Side-chain swaps in a minibinder against a fungal lectin domain

A tryptophan, set in a strand and flanked by loops, marks the binding site on the target, a ricin B lectin domain-containing protein from Tulosesus angulatus. The binder is a helical minibinder of 65 residues. All structures and effects here are computed, and none is confirmed by experiment.

Target: MQFTNFTWALLLAAATTLVSAQTSQVNGTAIHFNGDRTMVVSLNTNPHTGSGNGVAVQLRAAIPDGQQGEGAQRWIINRGPTKVKLGVSTGIEYCLDAGATPTNGTQMKLWQCYDNLPAQAWYYTGDNRIALENQGFCLDLPNGNVAAGQTLQIWACATGNTNQIWTL

Starting binder: MSKLEEAFEVLEELIEFFKRVSRKLRRKVESGEPVSSEDIDEFLRAGADVDHQASIVKWLLKKAQ

Computed backbone of the complex, before any changes:
Amino acid sequence: MQFTNFTWALLLAAATTLVSAQTSQVNGTAIHFNGDRTMVVSLNTNPHTGSGNGVAVQLRAAIPDGQQGEGAQRWIINRGPTKVKLGVSTGIEYCLDAGATPTNGTQMKLWQCYDNLPAQAWYYTGDNRIALENQGFCLDLPNGNVAAGQTLQIWACATGNTNQIWTL
Amino acid sequence: MSKLEEAFEVLEELIEFFKRVSRKLRRKVESGEPVSSEDIDEFLRAGADVDHQASIVKWLLKKAQ
Repeated sequence: MQFTNFTWALLLAAATTLVSAQTSQVNGTAIHFNGDRTMVVSLNTNPHTGSGNGVAVQLRAAIPDGQQGEGAQRWIINRGPTKVKLGVSTGIEYCLDAGATPTNGTQMKLWQCYDNLPAQAWYYTGDNRIALENQGFCLDLPNGNVAAGQTLQIWACATGNTNQIWTL
Repeated sequence: MSKLEEAFEVLEELIEFFKRVSRKLRRKVESGEPVSSEDIDEFLRAGADVDHQASIVKWLLKKAQ
């Protein structure tokens, strides 16, 4: 009786929806270094490290829209006060984070987002700098070295310093 | 779960990770294996991550008051 009218095979297609379509979505835009459309703010894409607390935020070669890996390089950012949030839509949101004690040379990392946390409170200026709000530090390419794999840093904001210019 | 409870859980996970990294570095020293700059960087980052999450807990505690 227990085996006759039951087909375990029927639990199938509808139950096996891949979570990626429901829990992961790529939103946001690339953040380009100083008008260089080929170099962007990115997680490591080789090897792909994914998102997580403490993952380094780097300069990397741009991946075009629709190509595999683009989700490592898409950010939700607005002019004025803003978070710089990774555009991948999962259960945990990740933000650009300047750490507990920001100073010149502090390396950029990804950290789960907290509302109004000063380490994650940025200001995107009219002259294209991404400043740590009210703290005098700007997102900065160390030594202006335009090379994939450079971990980005903060450095004292300086008008005209092209190492601190980021365009969308 | 409250944001404060979640923040403590993250802190505890980072502490456990730092302990593992510390033990790994110690074992290399004890065995005589070379210690690379990457080993030291991993150890220092793991410690810095604990400190950062502790500062987040502190910030959340201040908000709760």

At the outset, the binder's Leu14 (helix 1) and Asp49, His52, Gln53 and Ile56 (helix 2) surround that tryptophan, Trp111, while its Trp59 rests on a neighbouring target loop. Each mutant is made from and compared with the incumbent, the best design so far. All swaps are in the binder.

Mutant 1. With His52Gln and Gln53Ile introduced, predicted affinity falls sharply. In the incumbent, His52 hydrogen-bonds to the target's Asp97 and Ala100 backbone and lies against Gly99, Lys109 and Trp111, while Gln53 hydrogen-bonds to Trp111 and Tyr114. The mutant has no reliable pose. Losing either the ring or the polar group at 53 could be responsible.

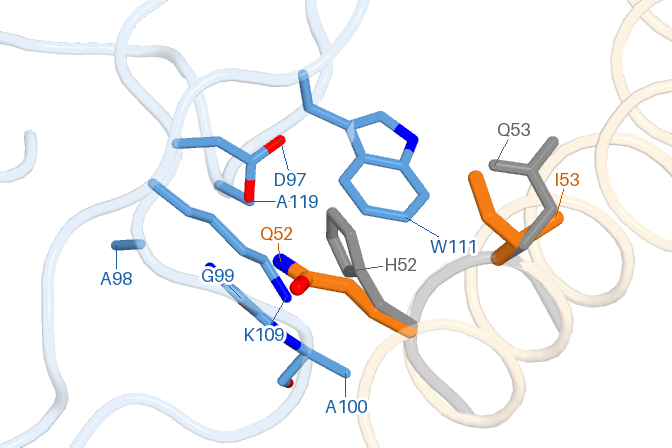
His52Gln and Gln53Ile overlaid on the incumbent's pose near target Asp97, Lys109 and Trp111, with old side chains gray, new ones orange and target residues blue. In every panel, a dashed line is a polar contact in that particular model; the discussion ignores those that don't recur across predictions.

Mutant 2. The binder bearing Leu60Phe is predicted to stick less well than the incumbent. Leu60, on helix 2, only grazes the target's Tyr114. Phenylalanine presses against it, and the binder's Glu6 gains a hydrogen bond to target Gln112. These added contacts do not explain the decline.

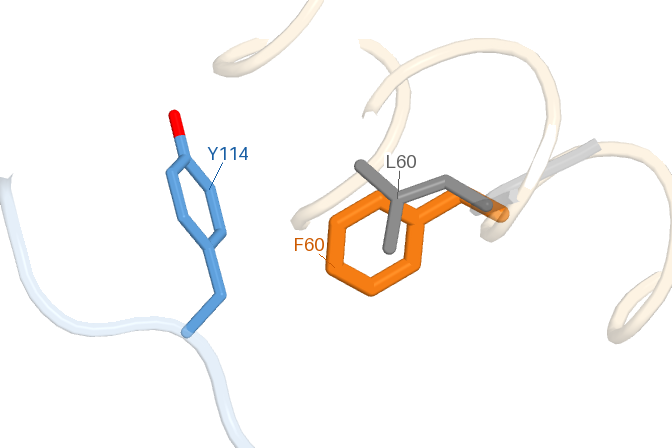
Leu60Phe beside target Tyr114.

Mutant 3. If the binder undergoes His52Lys and Trp59Phe, the complex is expected to form less readily. No dependable pose emerges. Lysine puts a flexible positive charge near the target's Lys109, and phenylalanine offers less surface to the Asn116, Leu117 and Pro118 that Trp59 covers. Either change might contribute.

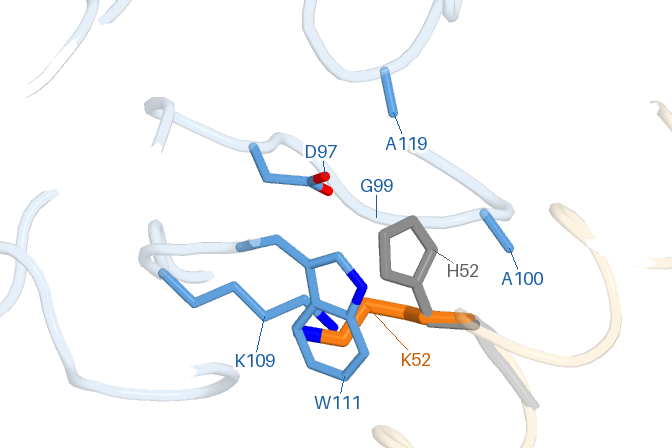
His52Lys overlaid on the incumbent's pose near target Asp97, Lys109 and Trp111.

Mutant 4. When Leu14Ala and Ile56Pro are applied, modelled binding weakens greatly, and the binder's placement becomes uncertain. Leu14 normally touches the target's Trp111, and Ile56 nestles among Trp111, Tyr114 and Leu117. Both swaps remove hydrophobic bulk, and proline may also distort helix 2, but their effects cannot be separated.

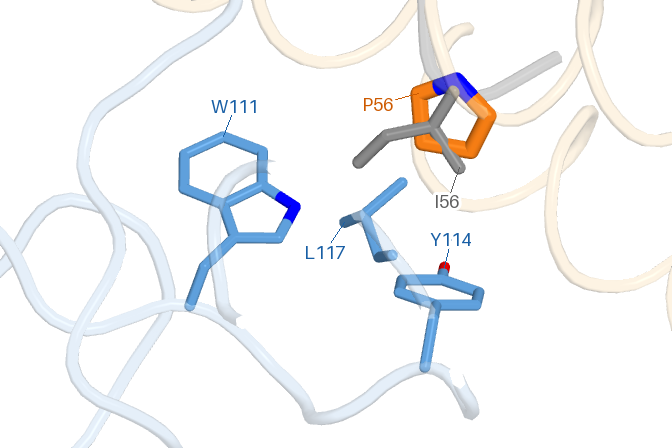
Ile56Pro overlaid on the incumbent's pose near target Trp111, Tyr114 and Leu117.

Mutant 5. The predicted effect of Ala7Arg and Val10Ile on affinity is strongly detrimental. Both positions lie on helix 1, where Ala7 skims the target's Tyr114 and Val10 skims Asn53 and Gln112. The mutant cannot be placed reliably, perhaps because one or both larger side chains crowd the interface.

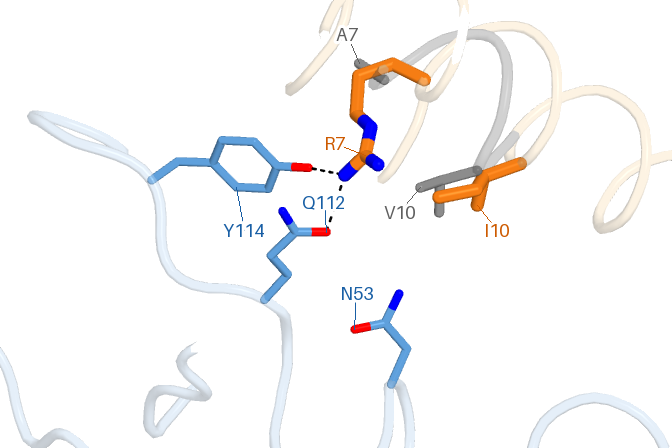
Ala7Arg and Val10Ile near target Asn53, Gln112 and Tyr114.

Mutant 6. With Val10Ala introduced, predicted affinity holds about steady, and the swap is not kept. Alanine makes the same glancing contact with the target's Asn53 and Gln112, suggesting that valine's extra methyl groups add little.

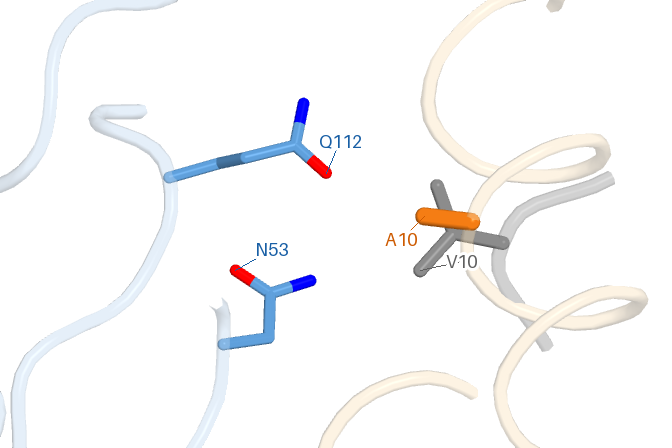
Val10Ala beside target Asn53 and Gln112.

Mutant 7. The binder bearing Lys63Arg is predicted to stick about as well as the incumbent, which stays. Near the end of helix 2, a faint contact with the target's Asp115 gives way to an equally faint one with Asn116, and the positive charge is conserved.

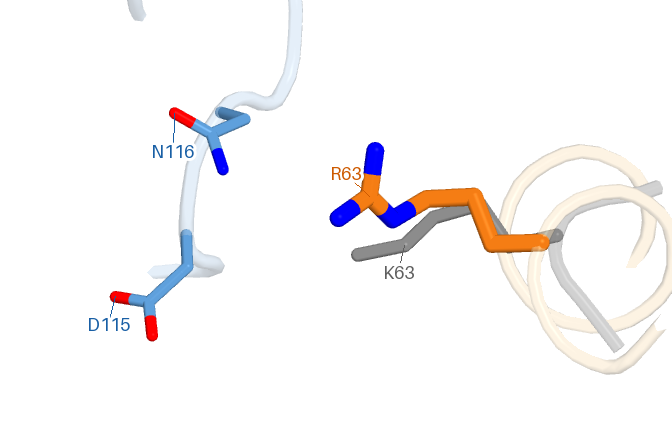
Lys63Arg near target Asp115 and Asn116.

Mutant 8. If the binder undergoes Leu14Phe, the complex is expected to form less readily. Leu14 sits against the target's Trp111, whereas the mutant finds no convincing pose. A larger, rigid ring may fit this space poorly despite being hydrophobic.

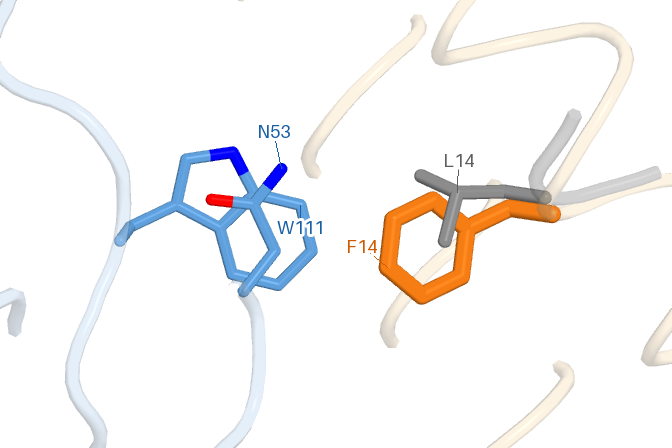
Leu14Phe near target Asn53 and Trp111.

Mutant 9. When Asp49Asn is applied, modelled binding strengthens, and this mutant becomes the incumbent. Both side chains lie against the target's Trp111, so the contacts alone do not explain the gain. A neutral amide plausibly costs less than a carboxylate to shield from water beside the ring.

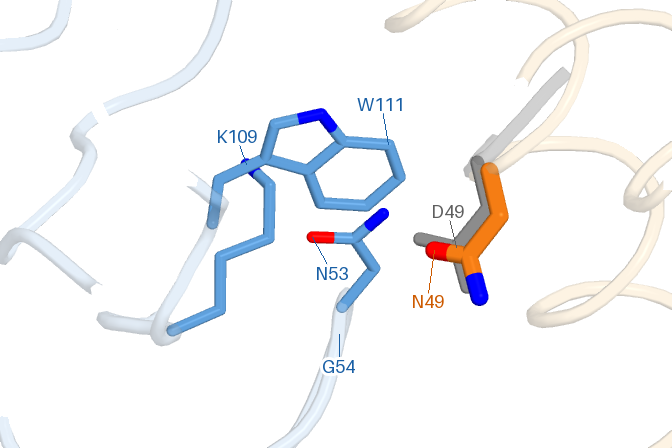
Asp49Asn near target Lys109 and Trp111.

Mutant 10. The predicted effect of Ala48Gly and Asn49Asp on affinity is detrimental. Position 48 makes no lasting target contact with either residue, and position 49 still touches the target's Trp111. Restoring the charge undoes the previous swap and probably accounts for some of the loss, while glycine may also loosen helix 2.

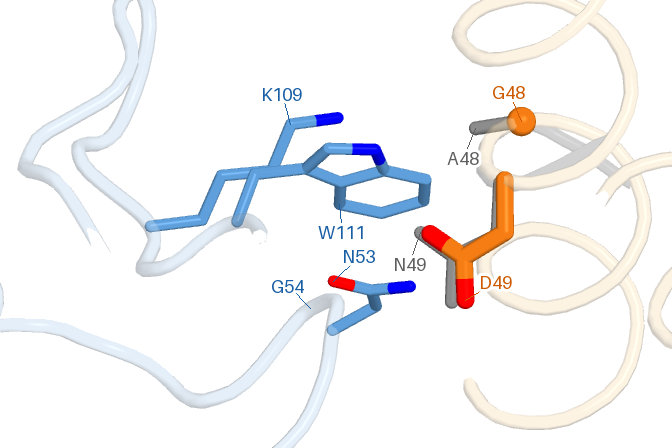
Ala48Gly and Asn49Asp near target Lys109 and Trp111.

Mutant 11. With Leu60Val introduced, predicted affinity falls. In the current incumbent Leu60 rests against the target's Tyr114, which the shorter valine fails to reach consistently. Since phenylalanine also fares worse, leucine's intermediate size and flexibility seem to suit this position.

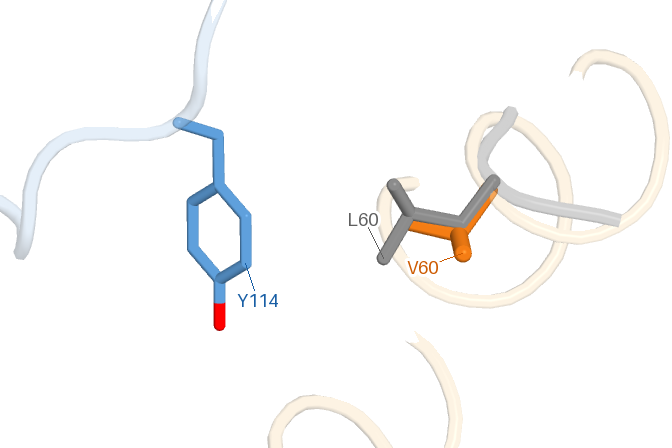
Leu60Val beside target Tyr114.

Mutant 12. The binder bearing His52Tyr is predicted to stick better than the incumbent and replaces it. Tyrosine retains the hydrogen bond to the target's Asp97 and the contacts with Gly99, Lys109 and Trp111, and also lies against Ala100. The binder's Gln53 loses some packing with Trp111 but still hydrogen-bonds to it. The longer ring probably fills this pocket more fully while still offering Asp97 a donor.

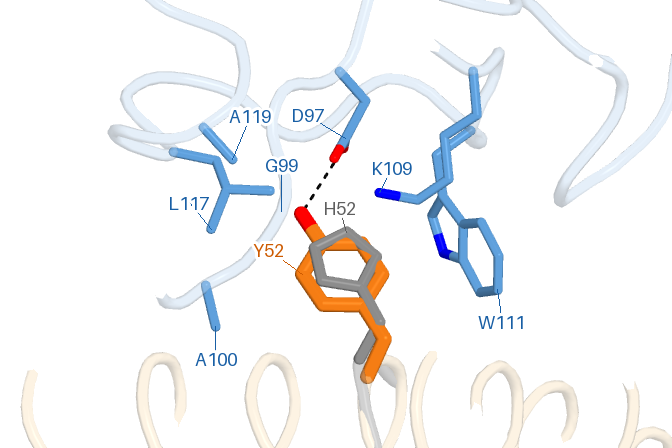
His52Tyr among target Asp97, Gly99, Ala100, Lys109 and Trp111.

Mutant 13. If the binder undergoes Tyr52Val, the complex is expected to form far less readily. Valine still touches the target's Lys109 and Trp111 but loses Gly99, Ala100 and the hydrogen bond to Asp97. This lone swap suggests that the pocket needs reach, a donor, or both.

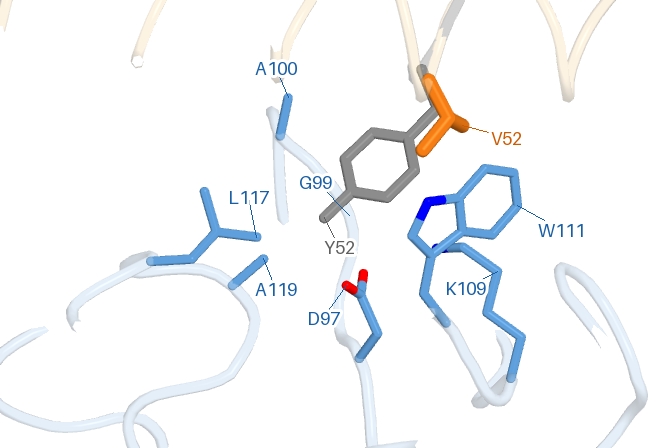
Tyr52Val near target Asp97, Lys109 and Trp111.

Mutant 14. When Glu6Lys and Gln53Pro are applied, modelled binding weakens greatly, leaving no trustworthy pose. Glu6 has no persistent target contact, whereas Gln53 hydrogen-bonds to the target's Trp111 and Tyr114. Proline cannot supply those bonds and tends to kink helices, making it the likelier cause, though it is not tested alone.

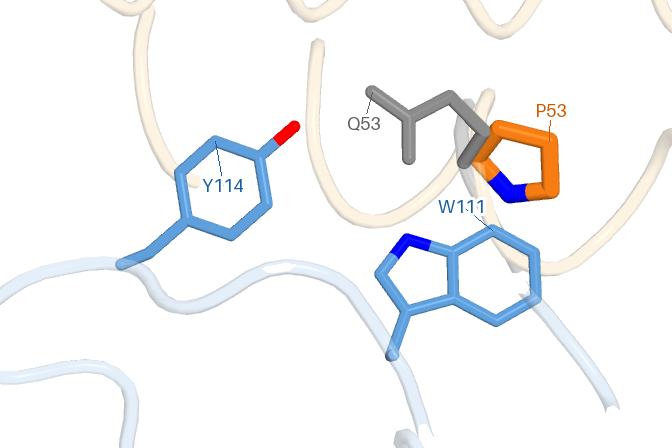
Gln53Pro beside target Trp111 and Tyr114.

Mutant 15. The predicted effect of Tyr52Met and Trp59Gln on affinity is strongly detrimental, and the docking is unresolved. Methionine cannot donate a hydrogen bond to the target's Asp97, and glutamine lacks the broad face that covers Leu117 and Pro118. With both aromatic rings removed together, neither can be singled out.

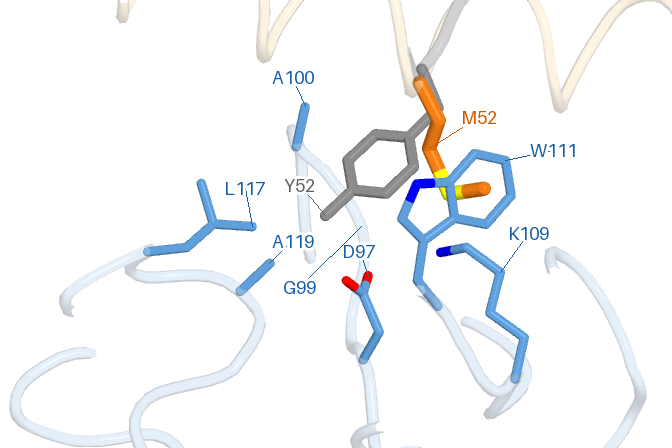
Tyr52Met overlaid on the incumbent's pose near target Asp97, Lys109 and Trp111.

Mutant 16. With Lys3Glu and Glu6Arg introduced, predicted affinity rises, and both swaps are kept. Neither original residue, early in helix 1, holds the target steadily. Glu3 now lies against the target's Tyr114 and Asp115 and hydrogen-bonds to the Asp115 backbone, despite the nearby like charge. Arg6 hydrogen-bonds to the Cys113 backbone and leans on Tyr114. The binder's Ala7 also settles against Tyr114, and its Lys63 bonds to the Asp115 backbone. Wider engagement of this loop probably explains the gain, which belongs to the pair.

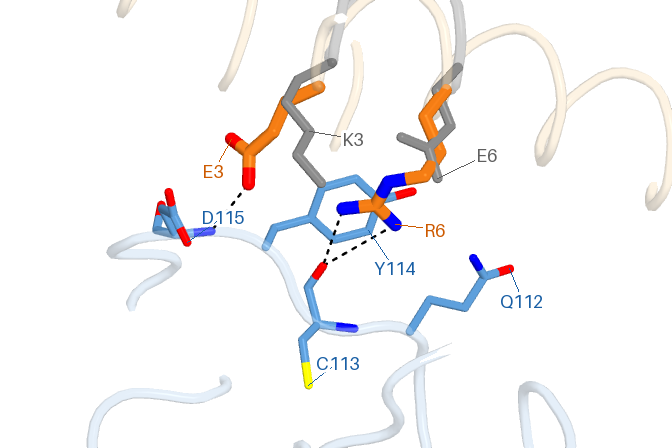
Lys3Glu and Glu6Arg beside target Cys113, Tyr114 and Asp115.

The best design overall is mutant 16, carrying Lys3Glu, Glu6Arg, Asp49Asn and His52Tyr. It is predicted to bind far better than the starting binder, with a confidently modelled interface.

Final binder: MSELERAFEVLEELIEFFKRVSRKLRRKVESGEPVSSEDIDEFLRAGANVDYQASIVKWLLKKAQ

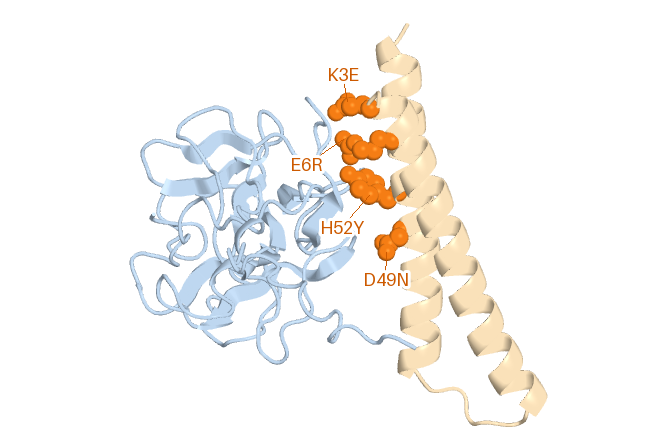
The final complex, with the target pale blue, the binder pale orange and side chains that differ from the start as orange spheres.

The predictions favor a binder that encloses the target's Trp111 with leucine at 14, neutral asparagine at 49, a hydrogen-bonding glutamine at 53 and hydrophobic isoleucine at 56. Position 52 does best with a ring that donates a hydrogen bond to target Asp97, tyrosine more so than histidine. Along the target loop from Cys113 to Pro118, the favored design places Trp59, Leu60 and a small Ala7, with Glu3, Arg6 and Lys63 bonding to the backbone. Support for Ala7, Gln53, Ile56 and Trp59 rests on contacts and paired swaps only. Alanine at 10 and arginine at 63 are tolerated.

The predictions disfavor phenylalanine at 14 or 60, valine at 52 or 60, and aspartate at 49. On the evidence of paired swaps, they also argue against proline within helix 2 and added bulk at 7 and 10 together.